# Antibody variants against an acidic face of acyl carrier protein

A tyrosine at the end of a helix stands out in this site on bacterial acyl carrier protein, a surface otherwise rich in acidic and aliphatic side chains. The binder is an antibody Fv.

Target sequence: MNTIYEKLKSIITVYLPEDVEVNDITKDSHLMNELNINSAHLVDIVLDIEDEFNIEISNDDIEQMQTVEDAIQAIERKLKD

Starting design: VH: EVQLVESGGGLVQPGGSLRLSCAASGFNFRLSAMNWVRQAPGKGLEWVGQIINLGGITTTHYAESVKGRFTISRDDSKNSLYLQMNSLKTEDTAVYYCARLTNGGLAKSYWGQGTTVTVSS VL: DIVMTQTPLSLSVTPGQPASISCKSSQSLYKNGGHNLLNWVLQKPGQSPQRLIYEASNRDSGVPDRFSGSGSGTDFTLKISRVEAEDVGVYYCMQSKDLPTFGQGTKLEIK

A model of the two together, with the target as the first chain:
């Protein structure tokens, strides 16, 4: 288990705003609406995910990537390829 | 091999226009926040603007000194970044760099070699 | 805009001696999770800029370990433990917490 979620949290933590605690992150957390990550930093998160997992994330993946769980599922799909 | 190659610089009179291009290769251009940064002769680096395409939505930001005169665009199918410069002033004279500026993590920042714009009568 | 102020603006250093450059920001660069979004960039003579340090203290790959970054919040320092001839150039701090802004630059020369 340890994991796509834990690696993803460590990537996201770099970009959390001052008023969002790491402990507030759950799989259901909405990346922009709940974690308040701006679009410039969100692209940096996607680039870090590609490098960490050695995968390619499409625009279709990004459009469907609203929550942390969505990101986990996208990573899992790309790793099966 | 990562490459960022700027072109389109030259000599132009005040009030004129130029369009700069930047050809990118060797990295995931479409998922990159692309920036223009300039450096006037003998001066430091000054950020000009940024363009991001994320999930089909384009977002641009500009330094106050160029807002309303400069327009950044990109064509992800050609891995190309553009800067349209209108109503040029002598203070716009600089070397213009194309750059991917990232905060950190595993993704690296990359800079081009620059193209020179001279605005003079 | 977040204003970045560097001191000194010029350094002349005997080879093998240390150098230290200060960068102060007008606002805290701290992000939750312990990260400071401060970068150090070097522009060698006749070359384009290149990043040396990200997140205040992490060296990019290929950067010699004689370079170290430190600091937090609004006060940051770049140190070179033993200056070498290839270290000449202009050093900029740059913040990436918001839209990027640069310090004025510090020109490092060998004496």
């Amino acid at each position: 288990m340890n994991t796509i979620y834990e690696k993803l949290k460590s990537i996201i933590t770099v970009y959390l705003p001052e008023d969002v605690e790491v402990n507030d992150i759950t799989k259901d957390s909405h990346l922009m609406n709940e974690l308040n990550i701006n679009s410039a930093h969100l692209v940096d998160i996607v680039l870090d995910i590609e490098d960490e997992f050695n995968i390619e994330i499409s625009n279709d993946d990004i459009e469907q990537m609203q929550t942390v769980e969505d990101a986990i599922q996208a990573i899992e799909r790309k790793l099966k390829d | 091999e990562v490459q960022l190659v700027e072109s389109g610089g030259g000599l132009v009179q005040p009030g004129g226009s130029l369009r700069l291009s930047c050809a990118a290769s060797g990295f995931n251009f479409r998922l990159s926040a692309m920036n223009w940064v300039r450096q006037a002769p003998g001066k430091g680096l000054e950020w000009v603007g940024q363009i991001i395409n994320l999930g089909g939505i384009t977002t641009t930001h500009y330094a106050e000194s160029v807002k309303g005169r400069f327009t950044i665009s990109r064509d992800d199918s050609k891995n190309s970044l553009y800067l349209q410069m209108n109503s040029l002033k002598t203070e716009d004279t600089a070397v213009y760099y194309c750059a991917r500026l990232t905060n950190g993590g595993l993704a690296k920042s990359y800079w081009g070699q620059g193209t020179t714009v001279t605005v003079s009568s | 805009d977040i204003v970045m102020t560097q001191t000194p603006l010029s350094l002349s250093v005997t080879p093998g001696q240390p150098a230290s450059i200060s960068c102060k920001s007008s606002q805290s660069l701290y992000k939750n999770g312990g990260h400071n979004l401060l970068n150090w960039v070097l522009q060698k003579p006749g070359q384009s800029p290149q990043r040396l340090i990200y997140e205040a203290s992490n060296r990019d790959s290929g950067v010699p370990d004689r370079f170290s970054g430190s600091g937090s919040g609004t006060d940051f320092t770049l140190k070179i433990s033993r200056v070498e001839a290839e270290d000449v150039g202009v050093y900029y701090c740059m913040q990436s917490k918001d839209l990027p802004t640069f310090g004025q630059g510090t020109k490092l020369e060998i004496k």

All structures here are predicted, and every outcome is computed from the modelled interface rather than measured. Numbering runs sequentially along each chain, and antibody residues are marked heavy or light. Each trial starts from the best variant so far, the working design.

## CDR-H2 and CDR-L1

Trial 1, heavy L54H, ranks lower and is dropped. In CDR-H2, leucine rests against target S39, L42, V43 and I62, whereas histidine cannot be placed reliably. This mostly aliphatic patch probably suits a polar ring poorly.

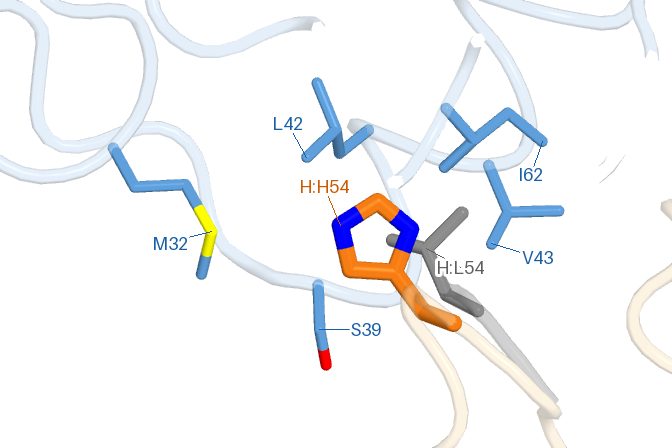
Heavy L54H near target L42, V43 and I62, with the old side chain gray, the new one orange and target residues blue. The close-ups each come from a single predicted structure, whose polar contacts are dashed; the discussion ignores those that don't recur across predictions.

Trial 2, light K31M, is predicted to boost binding greatly and enters the working design. Both side chains meet target Y15 from CDR-L1, but methionine adds a main-chain hydrogen bond with target E18, whose packing partner shifts from light N32 to light Y30. An uncharged, flexible chain may sit better against the tyrosine.

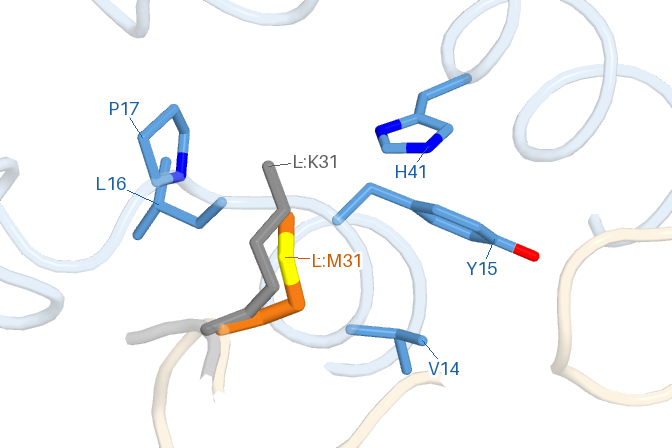
Light K31M beside target Y15, L16 and P17.

Trial 3, heavy G105H + light N32I + light E55L, ranks about level and, like every tie, is not kept. Isoleucine trades asparagine's hydrogen bonds to the target P17 and V20 backbone for a main-chain bond with target L16. Light 55 still contacts target V14, and heavy 105 stays peripheral.

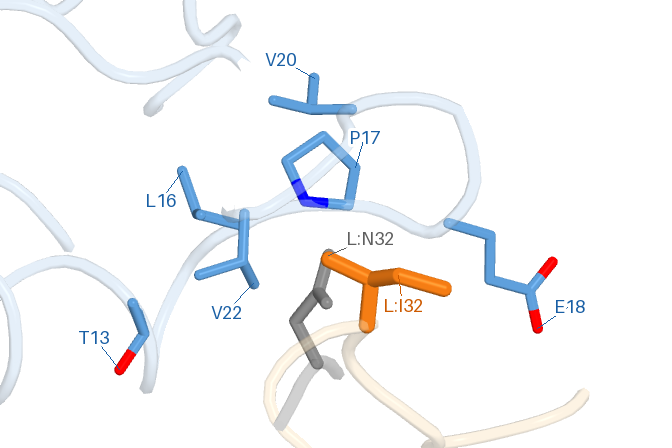
Light N32I against target L16, P17, E18 and V20.

## The heavy chain along the central helix

Trial 4, heavy R100P + heavy L106M + light L37V, is expected to reduce affinity and is set aside. Proline loses contact with target L47, valine loses target Y15, and CDR-H3 backbone bonds from heavy 106 and 107 to target D48 disappear. Proline might distort the loop, but no substitution is isolated.

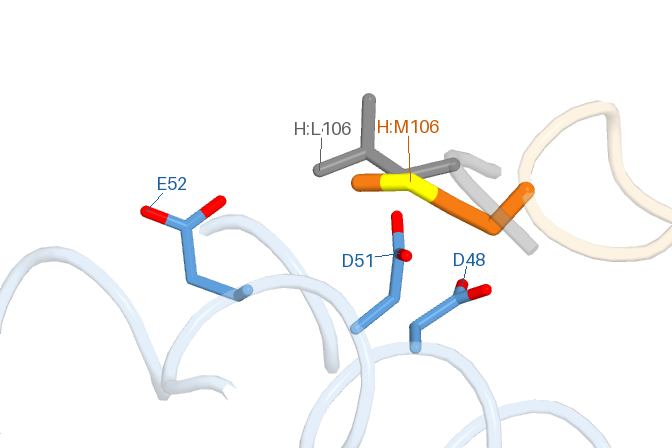
Heavy L106M near target D48, D51 and E52.

Trial 5, heavy N103H+G104Y, ranks lower, so the working design stands. Histidine meets target Y15 and tyrosine meets target V14 and D48, but the old hydrogen bonds to target D44 and Y15 are gone. Together, the rings may crowd this stretch of CDR-H3.

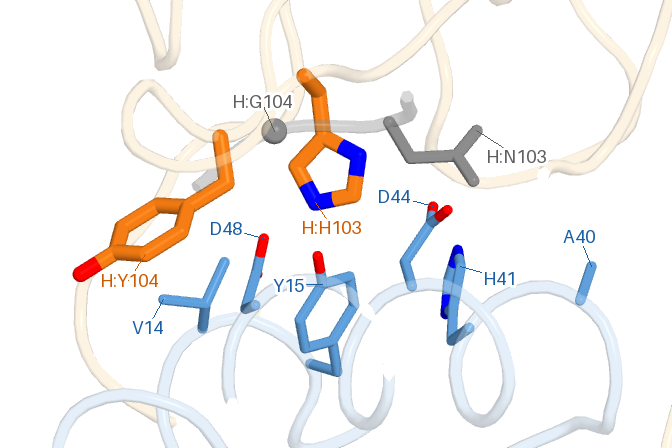
Heavy N103H+G104Y among target V14, Y15, D44 and D48.

Trial 6, heavy I52V, leaves predicted binding essentially unchanged. The shorter CDR-H2 side chain keeps target A40 and V43 and also touches target S39. Either branched hydrophobic residue seems adequate here.

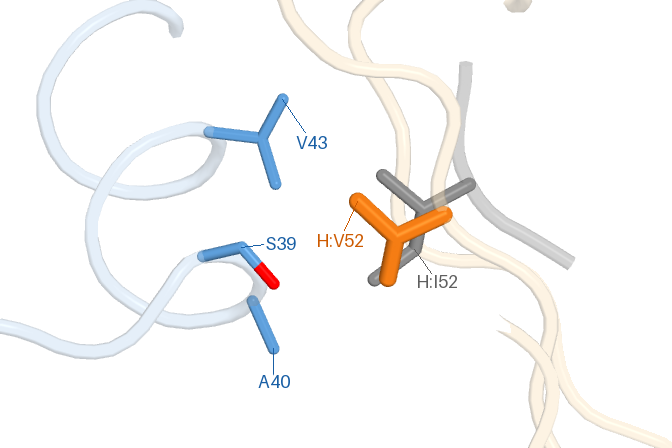
Heavy I52V facing target S39, A40 and V43.

Trial 7, heavy L106H, ranks about the same. Leucine's backbone bond to target D48 and contact with target E52 give way to packing against target D48 and D51 and a hydrogen bond to the latter. Gains and losses plausibly cancel.

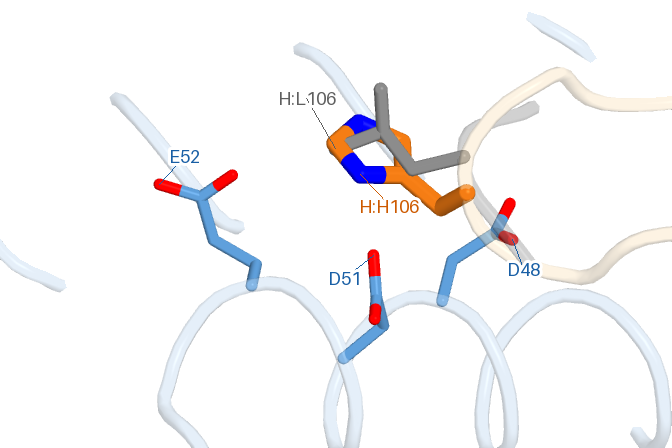
Heavy L106H beside target D48, D51 and E52.

## CDR-H1, CDR-L3 and the acidic residues

Trial 8, heavy L31V, is expected to enhance affinity and is carried forward. Valine keeps target I62 but releases target I57, as does heavy R30. The backbones of heavy R30 and G55 now hydrogen-bond to target N59, suggesting that a smaller CDR-H1 side chain lets these loops settle differently.

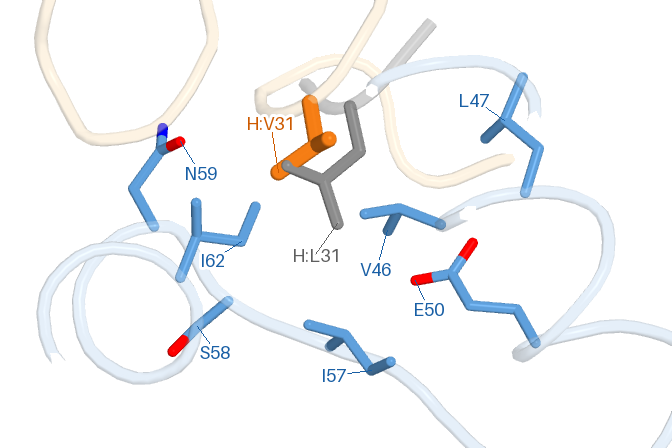
Heavy L31V near target I57, N59 and I62.

Trial 9, heavy R30K + heavy R100L + light Y30F, makes little difference to the ranking. Lysine preserves the bond to target N59, as befits a backbone interaction. Heavy 100 loses target L47 and light 30 loses target E18, perhaps offset by new contacts such as heavy A33 with target V43.

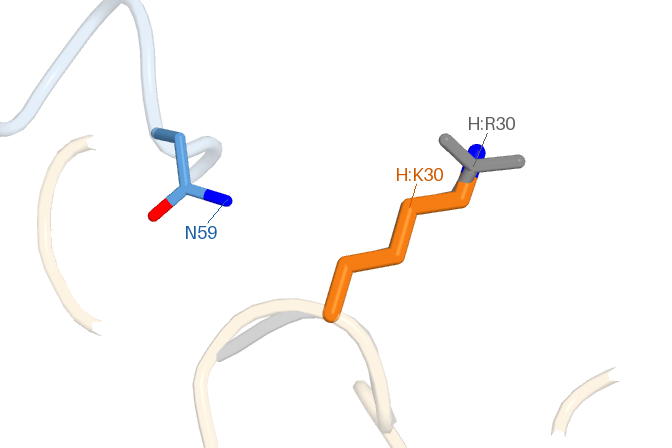
Heavy R30K next to target N59.

Trial 10, light S96K, holds expected affinity steady. This CDR-L3 position retains its backbone bond to target H41 and gains a salt bridge with target D44. Meanwhile, heavy N103 stops packing against that aspartate and heavy G104 loses its bond to target Y15, possibly cancelling the gain.

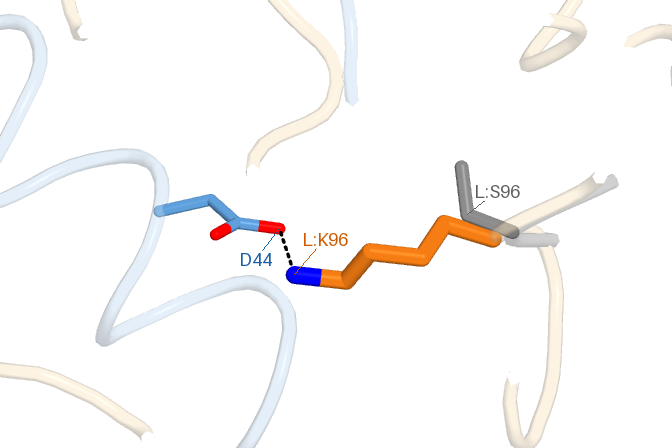
Light S96K with target D44.

Trial 11, heavy N28R+R100L, roughly ties with the working design. The CDR-H1 arginine keeps asparagine's bond to the target I57 backbone, touches target E56 and forms a salt bridge with target E50. CDR-H3, however, sheds contacts with target D44, L47 and D48.

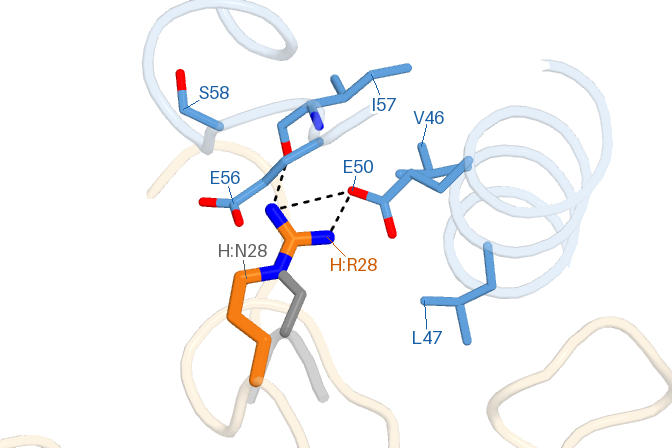
Heavy N28R near target E50, E56 and I57.

Trial 12, heavy L106I, brings no clear change in predicted binding. Isoleucine preserves leucine's contacts and adds packing against target D48, while heavy A107 loses its bond to target D51. The position appears tolerant of different shapes.

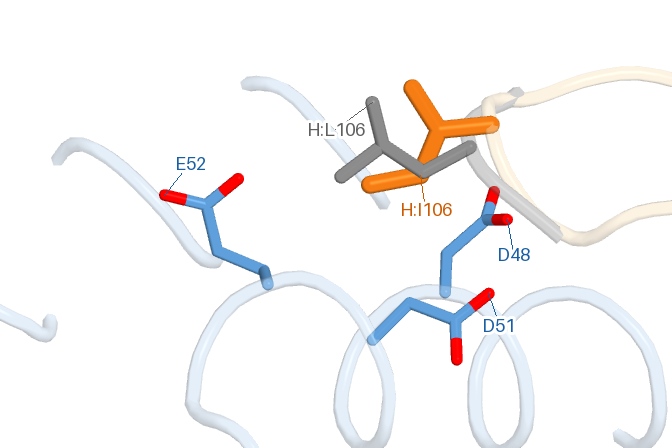
Heavy L106I alongside target D48, D51 and E52.

## The flanks under CDR-L1 and CDR-H2

Trial 13, light N32Y+L37N, is predicted to diminish binding and is discarded. Tyrosine lies against target L16 and V20 and bonds to the former through its main chain, but forfeits asparagine's bonds to the target P17 and V20 backbone. Light 37 loses its hydrophobic contact with target Y15. Either loss could matter.

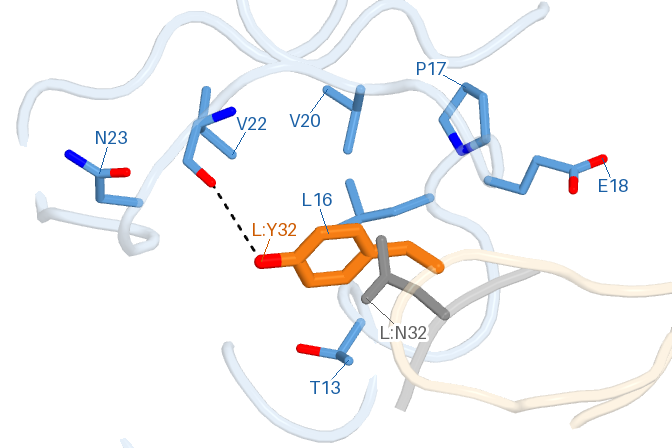
Light N32Y by target L16, P17 and V20.

Trial 14, heavy N53L + light M31F, ranks far lower and is not retained. Phenylalanine extends beyond target Y15 to L16, P17 and H41, but lacks methionine's main-chain bond with target E18, and neighbouring CDR-L1 contacts rearrange. Heavy 53 only grazes the target either way. The ring may be too bulky, though the pair is not separated.

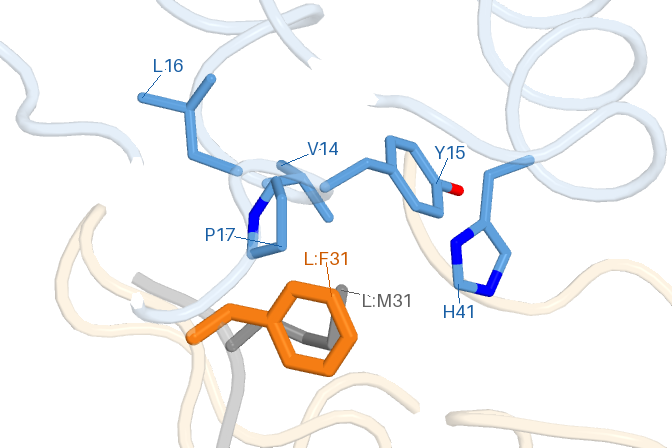
Light M31F among target Y15, L16, P17 and H41.

Trial 15, heavy G56N + light Y30R + light S96Y, leaves the ranking about where it is. Asparagine hydrogen-bonds to target E63, which glycine hardly reaches, arginine adds a salt bridge with target E18, and tyrosine contacts target A40. Light M31 loses its main-chain bond and heavy N103 its packing against target D44, which may offset these additions.

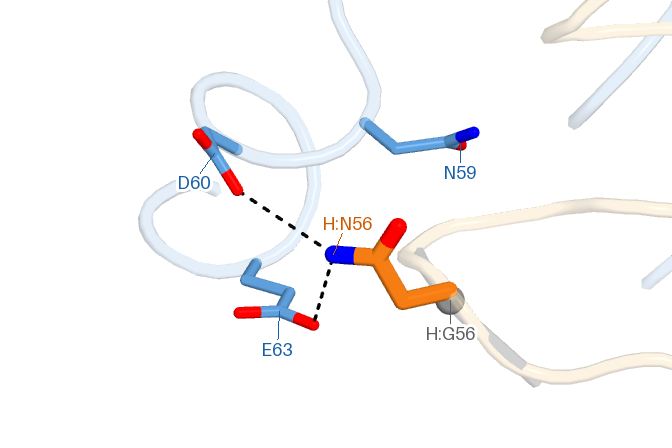
Heavy G56N near target N59, D60 and E63.

Trial 16, heavy N103A + light N32S, ranks higher and becomes the working design. Alanine gives up asparagine's side-chain bond to target D44 but holds the backbone one. Serine maintains the bonds to the target P17 and V20 backbone and adds bonding to that of target L16. A small hydroxyl plausibly fits this loop closely, although credit belongs to the pair.

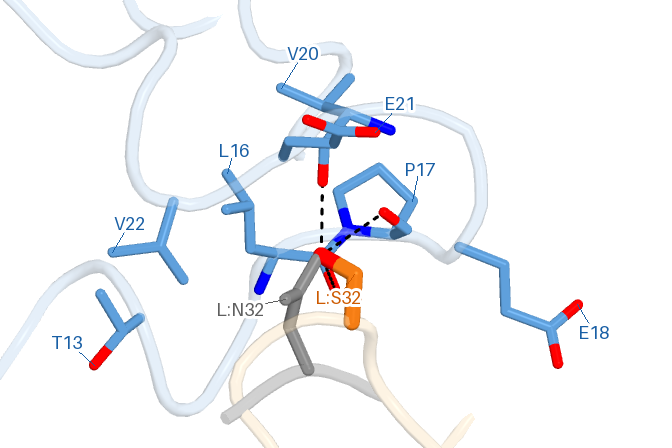
Light N32S beside target L16, P17, E18 and V20.

Trial 17, heavy N53L+G55H+K108R, is expected to enhance affinity and is kept. Where glycine bonds to target N59, histidine lies against target I62 and E63 and hydrogen-bonds to the target I62 and M65 backbone. Heavy L54 exchanges target V43 and I62 for M32. Heavy 53 and 108 remain marginal, making histidine the likeliest contributor, though it is not tested alone.

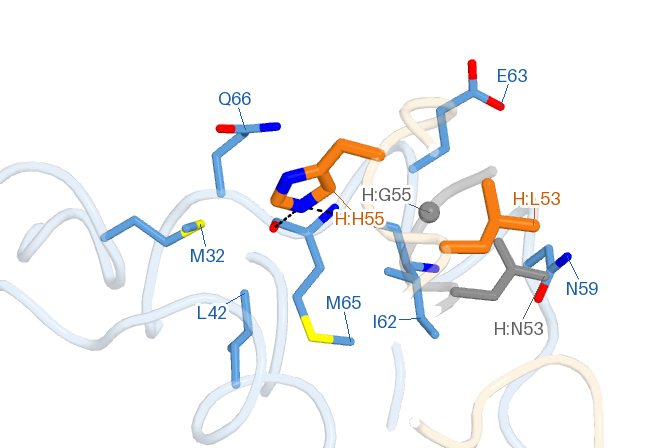
Heavy G55H and N53L near target N59, I62, E63 and M65.

## The whole interface

The best design overall carries heavy L31V+N53L+G55H+N103A+K108R and light K31M+N32S. It ranks far higher than the start, and its interface is predicted with confidence.

Final design: VH: EVQLVESGGGLVQPGGSLRLSCAASGFNFRVSAMNWVRQAPGKGLEWVGQIILLHGITTTHYAESVKGRFTISRDDSKNSLYLQMNSLKTEDTAVYYCARLTAGGLARSYWGQGTTVTVSS VL: DIVMTQTPLSLSVTPGQPASISCKSSQSLYMSGGHNLLNWVLQKPGQSPQRLIYEASNRDSGVPDRFSGSGSGTDFTLKISRVEAEDVGVYYCMQSKDLPTFGQGTKLEIK

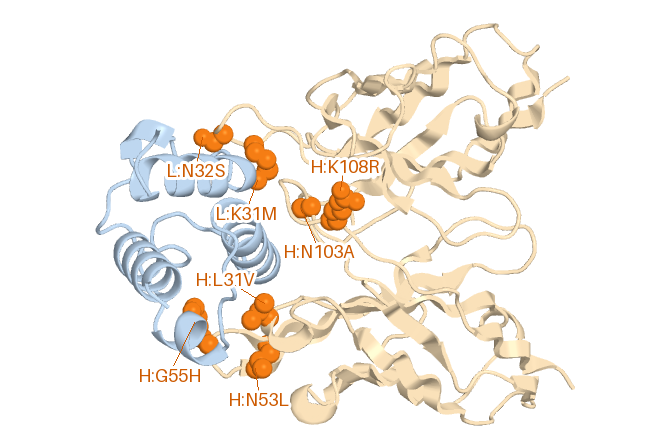
The final complex, with the target pale blue, the binder pale orange and side chains that differ from the start as orange spheres.

Around target Y15 and the loop after it, the predictions favor a flexible hydrophobic side chain at light 31, where methionine clearly outranks lysine. At light 32 they favor a small hydrogen-bond donor, with serine supported only alongside heavy N103A.

Along the central helix, the modelled interface rests largely on backbone hydrogen bonds: heavy A103, L106 and A107 address target D44, D48 and D51, and light S96 addresses target H41. Aliphatic residues at heavy 52 and 54 cover the patch around target A40 and L42. Near target I62, the predictions favor compact valine at heavy 31 and, within its tested combination, a hydrogen-bonding histidine at heavy 55.

They disfavor histidine at heavy 54, and combinations that put rings at light 31, light 32 or heavy 103 and 104, or that pull light 37 away from target Y15. Despite the target's acidity, trials that add a salt bridge at the substituted position only tie, so the predictions appear to favor close fit and backbone hydrogen bonding over extra positive charge.